# Reading the interface between a minibinder and an Fe2OG dioxygenase

The target is an Fe2OG dioxygenase domain-containing protein from Brassicaceae, possibly represented here by just one domain.

Target sequence: MRMMKHQGVEETEEELGMEVHTDRNMLTILCQNDVKDGLEVRARDNKRWIKANPSQDSSFIVLGGATLHVLLNCRVATGVHRVMRTGTKTRFSAGLFSVPKKDHLIYAPDEIVDAEHPRLFKPFDFEAYFQFTTEGPGRRDLAALRTYCGL

Its site includes a strand running through Phe60 and Val62, a nonpolar surface around Leu27, Ile29 and Leu96, and loops from Val99 to Ile112. The 70-residue binder pairs its first strand with that target strand and sets two helices alongside.

Starting design: MAEKLLALFKESMQESSSADFGGKKLVVYLVLPDSEDDEILEITVDDDDENDNFENVSYKILRKIWEAIT

Here is the predicted structure of the unmutated complex.
């Protein structure tokens, strides 16, 4: 479990608390304190931002990462998201990240591959992909998964 | 099909710390690049099982995602 803290700003200000990124793992489950409107998900057009504000209090927010995108054979996009600093209160959140086992290759099951959804990604190694996005040329590439796979 | 996908996720997933999700909803936000009907998938997963851990909750989420995209 990872803990995250985003300091508040002046009431009339809005700042970027966490840069735009994608998670590399399968699923990320977030819980956050009462400070809302910070987490935003990028829409399909790569322009609009959608606020992840569950209507119910004390809800967890779930995002999909690059591994989920491969596993579902691109049926869902990799979740591009950011955290904005809003209001004067400090935002706290905690995240649980589902991470593939070491040495386990990631690929879509044959059952979800068909003529309308042909297999796009060959099996890949999560640890190698993680290094590519952390230390290599994909560090700031939001399409890093496709770049890593030569797509 | 769903059961086979869930089994593959279980085989792939690294073991994690236990976390109690009981009595809360999990709201999934995913972008659907190819759907004609919806741009974003927003689904709510209820976890009423007091003894759920992260792996079991993940399976419930994955099942709901699969149901929504098929």
């Amino acid at each position: 479990m990872r803990m995250m803290k985003h300091q508040g700003v002046e009431e009339t200000e809005e700042e970027l608390g966490m840069e735009v990124h994608t998670d590399r793992n399968m699923l990320t489950i977030l819980c956050q304190n009462d400070v809302k409107d910070g987490l935003e998900v990028r829409a399909r057009d790569n322009k609009r931002w959608i606020k992840a504000n569950p209507s119910q209090d004390s809800s967890f927010i779930v995002l999909g990462g690059a591994t989920l995108h491969v596993l579902l054979n691109c049926r869902v996009a990799t979740g591009v998201h950011r955290v904005m600093r809003t209001g004067t209160k400090t935002r706290f959140s905690a995240g649980l990240f589902s991470v593939p086992k070491k040495d386990h290759l990631i690929y879509a099951p044959d059952e979800i591959v068909d003529a309308e959804h042909p297999r796009l990604f060959k099996p890949f190694d999560f640890e190698a992909y993680f290094q590519f996005t952390t230390e290599g040329p994909g560090r700031r590439d939001l399409a890093a998964l496709r770049t890593y796979c030569g797509l | 099909m769903a059961e086979k996908l869930l089994a593959l996720f279980k085989e792939s997933m690294q073991e994690s710390s236990s976390a109690d999700f009981g009595g809360k909803k999990l709201v999934v936000y995913l972008v659907l690049p190819d759907s004609e009907d919806d741009e974003i998938l927003e689904i709510t997963v209820d976890d009423d099982d007091e003894n759920d851990n992260f792996e079991n909750v993940s399976y419930k989420i994955l099942r709901k995602i699969w149901e929504a995209i098929t």

All structures and binding changes here are computed predictions, not experimental observations. Each variant is built from, and compared with, the running best, initially the starting design. Replacements always refer to the binder.

## 1. F9R and P33I

With F9R and P33I, predicted affinity holds steady. Arg9, in the first helix, reaches target Met26, while Ile33, in a loop, adds a backbone hydrogen bond to target Arg75, which proline cannot donate. The extra contacts bring no net gain, and neither replacement is kept.

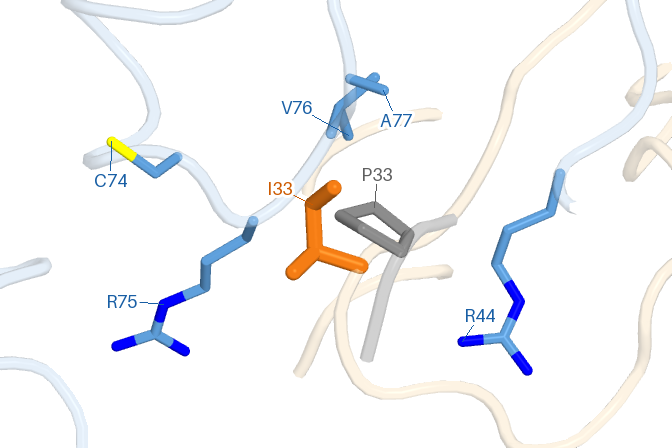
P33I near target Cys74, Arg75, Val76 and Ala77, with the old side chain gray, the new one orange and target residues blue. In every panel, a dashed line is a polar contact in that particular model; a bond that most other predictions lack is treated as absent in the text.

## 2. F9M and L30K

Combining F9M with L30K ranks lower. Leu30, on the first strand, had rested against target Val76, where a charge might be unwelcome. However, the variant cannot be placed reliably on the target, so the cause remains uncertain.

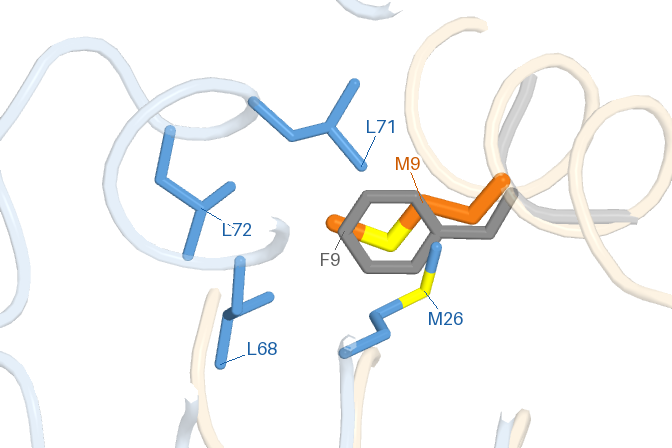
F9M with target Met26, Leu68, Leu71 and Leu72.

## 3. D34N and I65Y

D34N with I65Y ranks about level. Loop position 34 makes no lasting contact either way. In the second helix, Ile65 only grazed the target, whereas Tyr65 meets target Leu68, Leu72 and Val76 and hydrogen-bonds to the Gly64 backbone. The closer fit does not earn the pair a place.

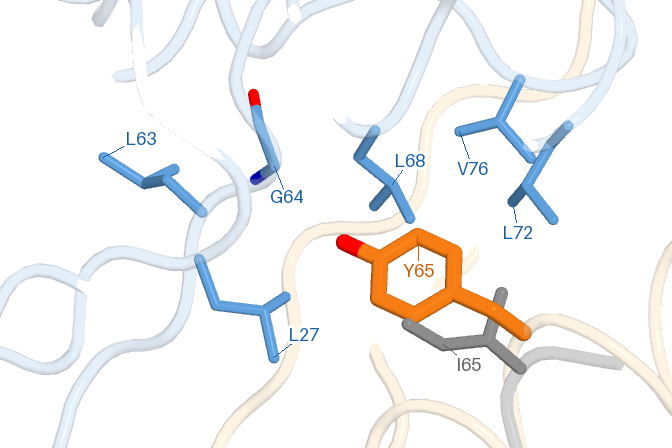
I65Y with target Gly64, Leu68, Leu72 and Val76.

## 4. E39Y and I61Y

After E39Y and I61Y, predicted affinity falls sharply. Glu39 had formed a salt bridge with target Arg48, and Ile61 had nestled against target Leu27, Ile29 and Val62. Lost charge pairing or crowding could be responsible, but no trustworthy binding arrangement emerges to tell us.

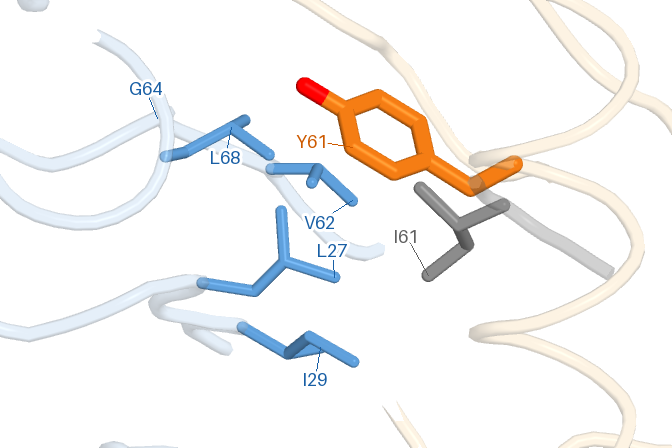
I61Y with target Leu27, Ile29 and Val62.

## 5. L30N

L30N leaves the ranking essentially unchanged. The binder trades contact with target Val76 for contact with Arg44 and a hydrogen bond to the Arg42 backbone. This position apparently tolerates a neutral polar group, though Leu30 stays.

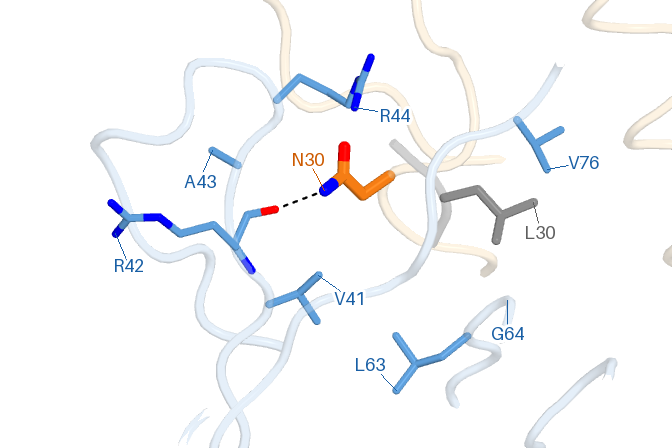
L30N with target Arg42, Arg44 and Val76.

## 6. L26F

L26F ranks higher and becomes the running best. Both side chains extend from the first strand toward target Ile29, Phe60 and Val62. The partners are unchanged, so the larger ring probably covers this nonpolar patch more fully, even as binder Phe21 and Ile61 lose touch with target Ile29.

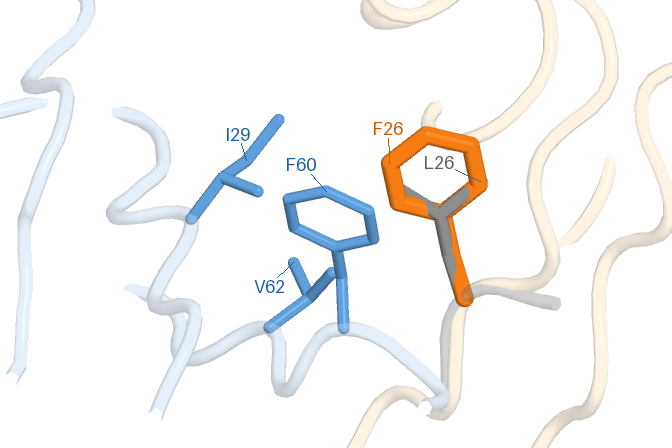
L26F with target Ile29, Phe60 and Val62.

## 7. F54N

Predicted affinity falls with F54N. Phe54, in the second helix, lay against target Ile29, Leu96 and Ser98, while the small, polar asparagine holds no stable contact. This lone replacement suggests that the ring's nonpolar coverage matters.

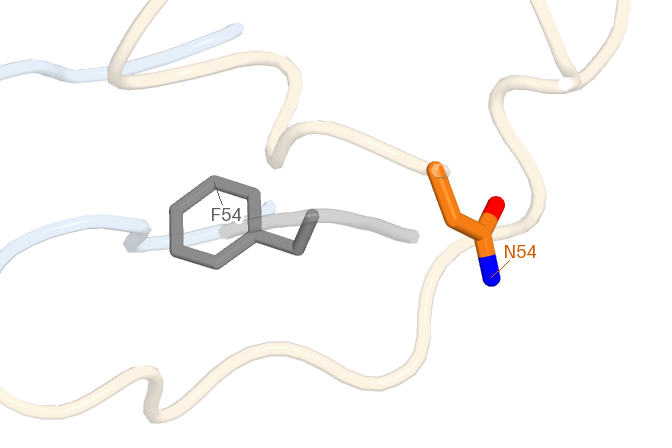
F54N, with the old binder laid onto the new pose and no target residue near enough to draw.

## 8. Q14I

Q14I makes no appreciable difference to predicted affinity. Isoleucine keeps this loop's backbone hydrogen bond to target Val99 and also touches Lys101. A backbone bond needs no particular side chain, which may explain the tolerance. Gln14 remains.

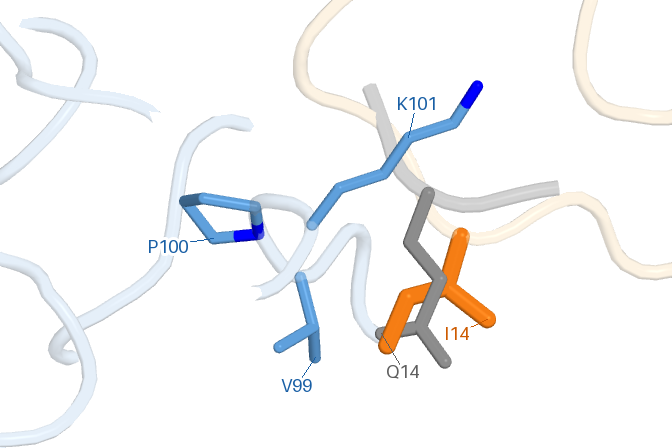
Q14I with target Val99, Pro100 and Lys101.

## 9. K4E and L8F

With K4E and L8F in the first helix, predicted affinity rises, and both are carried forward. Phe8 retains leucine's contacts with target Leu71 and Pro109 and extends to His104 and Tyr107. Glu4 gives up a salt bridge to target Glu111, leaving like charges close, although its backbone hydrogen-bonds to that residue. The ring's wider reach is a plausible explanation, but the contributions are not separated.

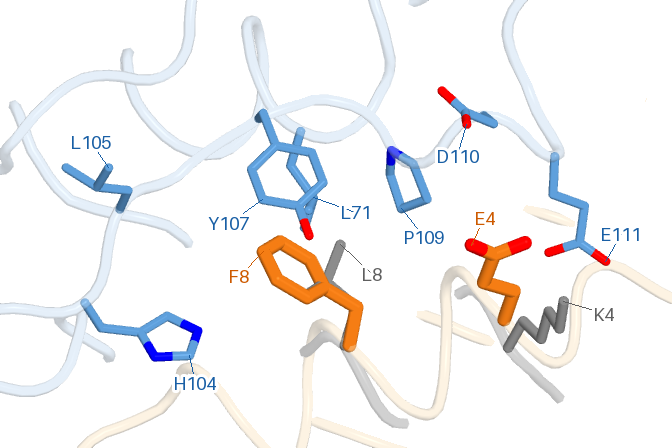
L8F and K4E with target Leu71, His104, Tyr107, Pro109 and Glu111.

## 10. L5Q and S12A

L5Q plus S12A ranks much the same and is set aside. Gln5 loses leucine's contacts with target Leu71, Leu72, Pro109 and Ile112. Ala12 drops serine's hydrogen bond to target His104 but keeps the backbone bond to Lys101. The contacts do not clearly explain why these losses cost so little.

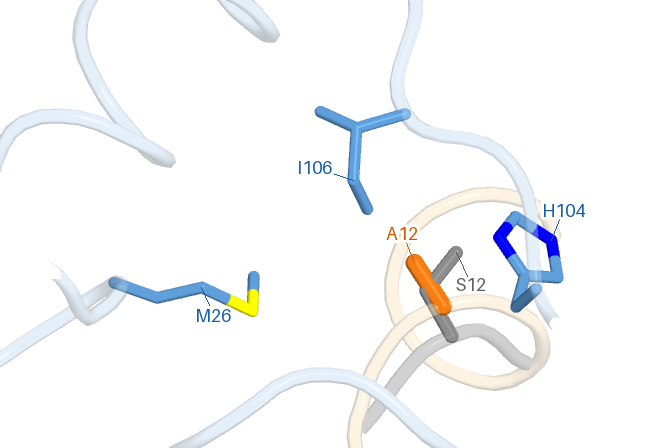
S12A with target Met26, His104 and Ile106.

## 11. E4K and F26L

Restoring two original residues, E4K and F26L, ranks lower. Lys4 touches target Glu111 without recovering the salt bridge, and Leu26 meets the same partners as phenylalanine. The drop fits the earlier benefit of Phe26, though position 4 may contribute too.

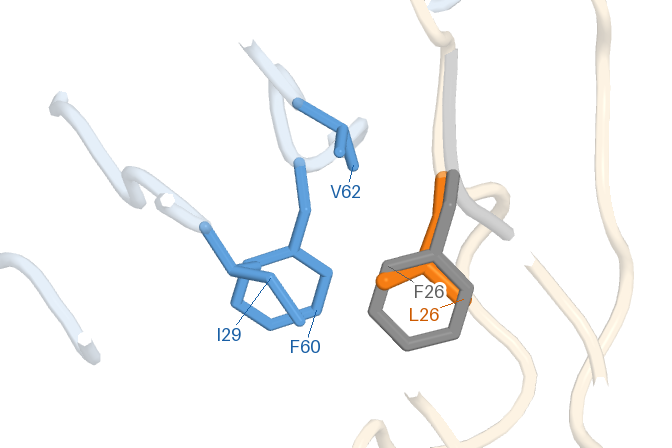
F26L with target Ile29, Phe60 and Val62.

## 12. A2R and F54H

When A2R accompanies F54H, predicted affinity falls. Ala2 only brushed the target, and Arg2 finds no regular partner. His54 loses phenylalanine's contacts with target Ile29, Leu96, Phe97 and Ser98. Echoing the asparagine result, this suggests that a smaller, polar ring is a poor substitute.

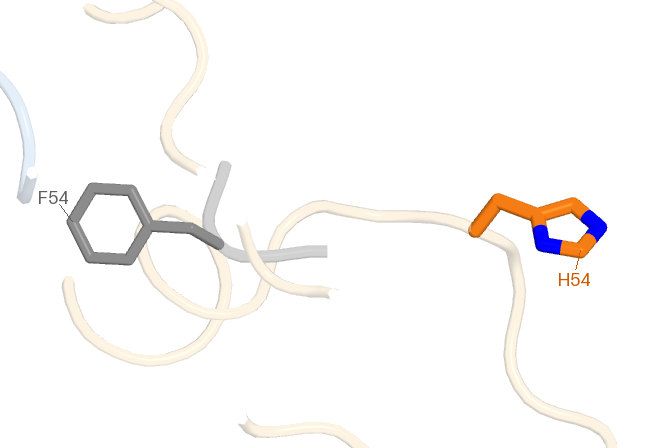
F54H, with the old binder laid onto the new pose and no target residue within drawing range.

## 13. M13Y and V28F

The variant carrying M13Y and V28F ranks far lower. Tyr13 adds target Met26 to its Ser98 contact, and Phe28, on the first strand, adds target Leu27 to Val62. Meanwhile, binder Pro33 loses target Arg75 and Val76. The added bulk may shift the binder, but neither ring can be singled out.

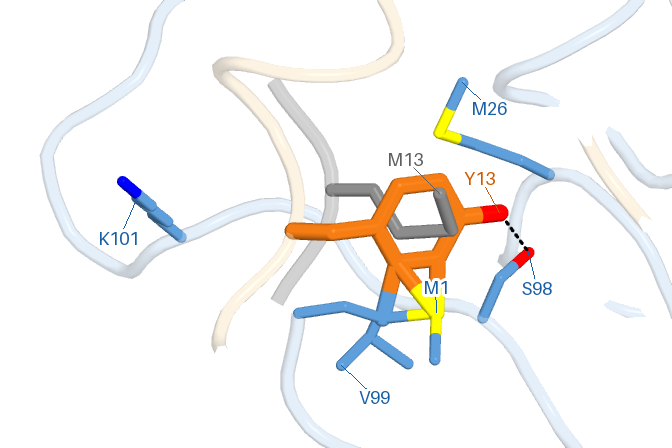
M13Y with target Met26, Ser98 and Val99.

## 14. F9Y and D37E

F9Y with D37E ranks higher, giving a new running best. Tyr9 preserves the contacts that Phe9 now makes with target Met26 and Leu71 and adds a hydrogen bond to Ser98. Loop position 37 stays out of regular contact. The new hydroxyl is the likelier contributor, although it is not tested alone.

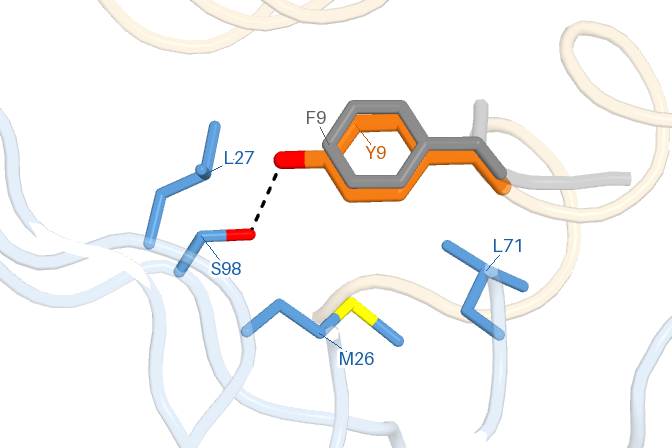
F9Y with target Met26, Leu71 and Ser98.

## 15. A2G and Q14K

Under A2G and Q14K, predicted affinity is effectively unchanged, so neither is adopted. Gly2 gains a backbone hydrogen bond to target Glu111. Lys14 sheds glutamine's other contacts along target Val99 to Lys101 but keeps the backbone bond to Val99, as isoleucine did.

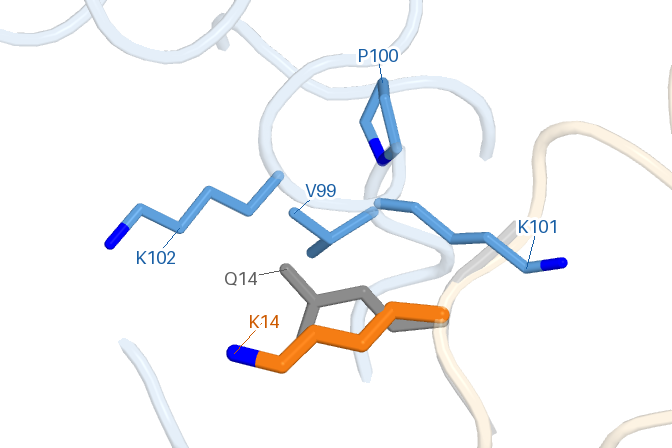
Q14K with target Val99, Pro100 and Lys101.

## 16. M13L and F54Q

M13L together with F54Q makes predicted affinity fall steeply. Leu13 exchanges target Ser98 for Met26 and Pro100, and Gln54 abandons the patch around target Leu96. Losing Phe54 probably hurts again, but position 13 may share responsibility.

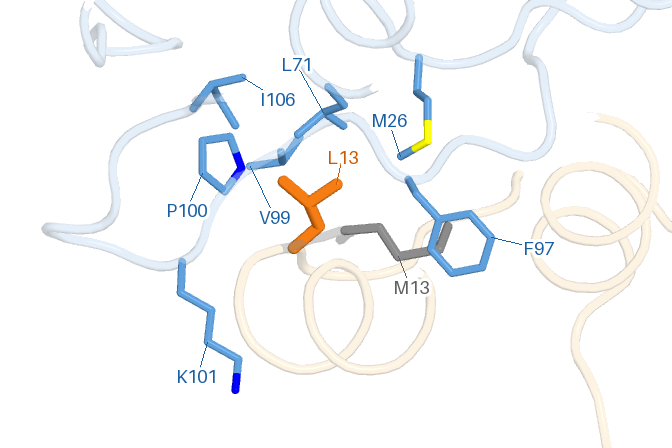
M13L with target Met26, Val99 and Pro100.

## What this target wants from a binder

The best design overall is variant 14, which carries K4E, L8F, F9Y, L26F and D37E. It ranks far higher than the start, and its interface is predicted with confidence.

Final design: MAEELLAFYKESMQESSSADFGGKKFVVYLVLPDSEEDEILEITVDDDDENDNFENVSYKILRKIWEAIT

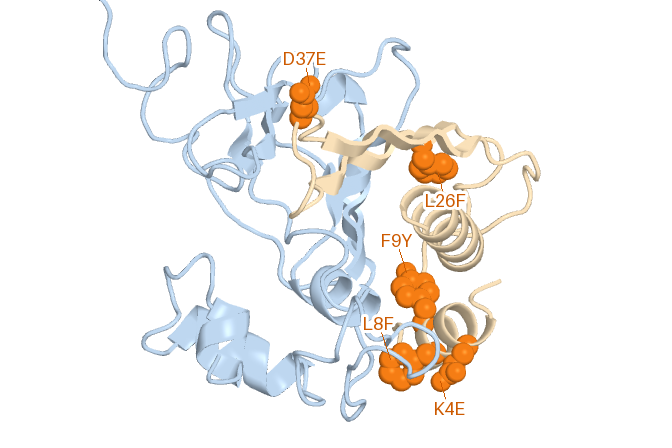
The whole final complex, with the target pale blue, the binder pale orange and side chains that differ from the start as orange spheres.

The predictions favor a binder strand paired with target Phe60 and Val62, supported by well-placed aromatic rings. The clearest evidence is for binder Phe26, over target Ile29, Phe60 and Val62, and binder Phe54, against target Ile29 and Leu96. Paired replacements also support Phe8 near target Tyr107 and Pro109, and Tyr9 with its hydroxyl reaching target Ser98. Binder position 14 seems to work mainly through its backbone, and position 30 accepts leucine or asparagine.

The predictions argue against polar side chains at binder position 54. With less certainty about individual causes, they favor retaining Met13, Val28, Glu39 and Ile61 and avoiding lysine at 30. Bulk and extra contacts alone are poor guides, since the larger rings in variants 4 and 13 accompany steep falls in predicted affinity.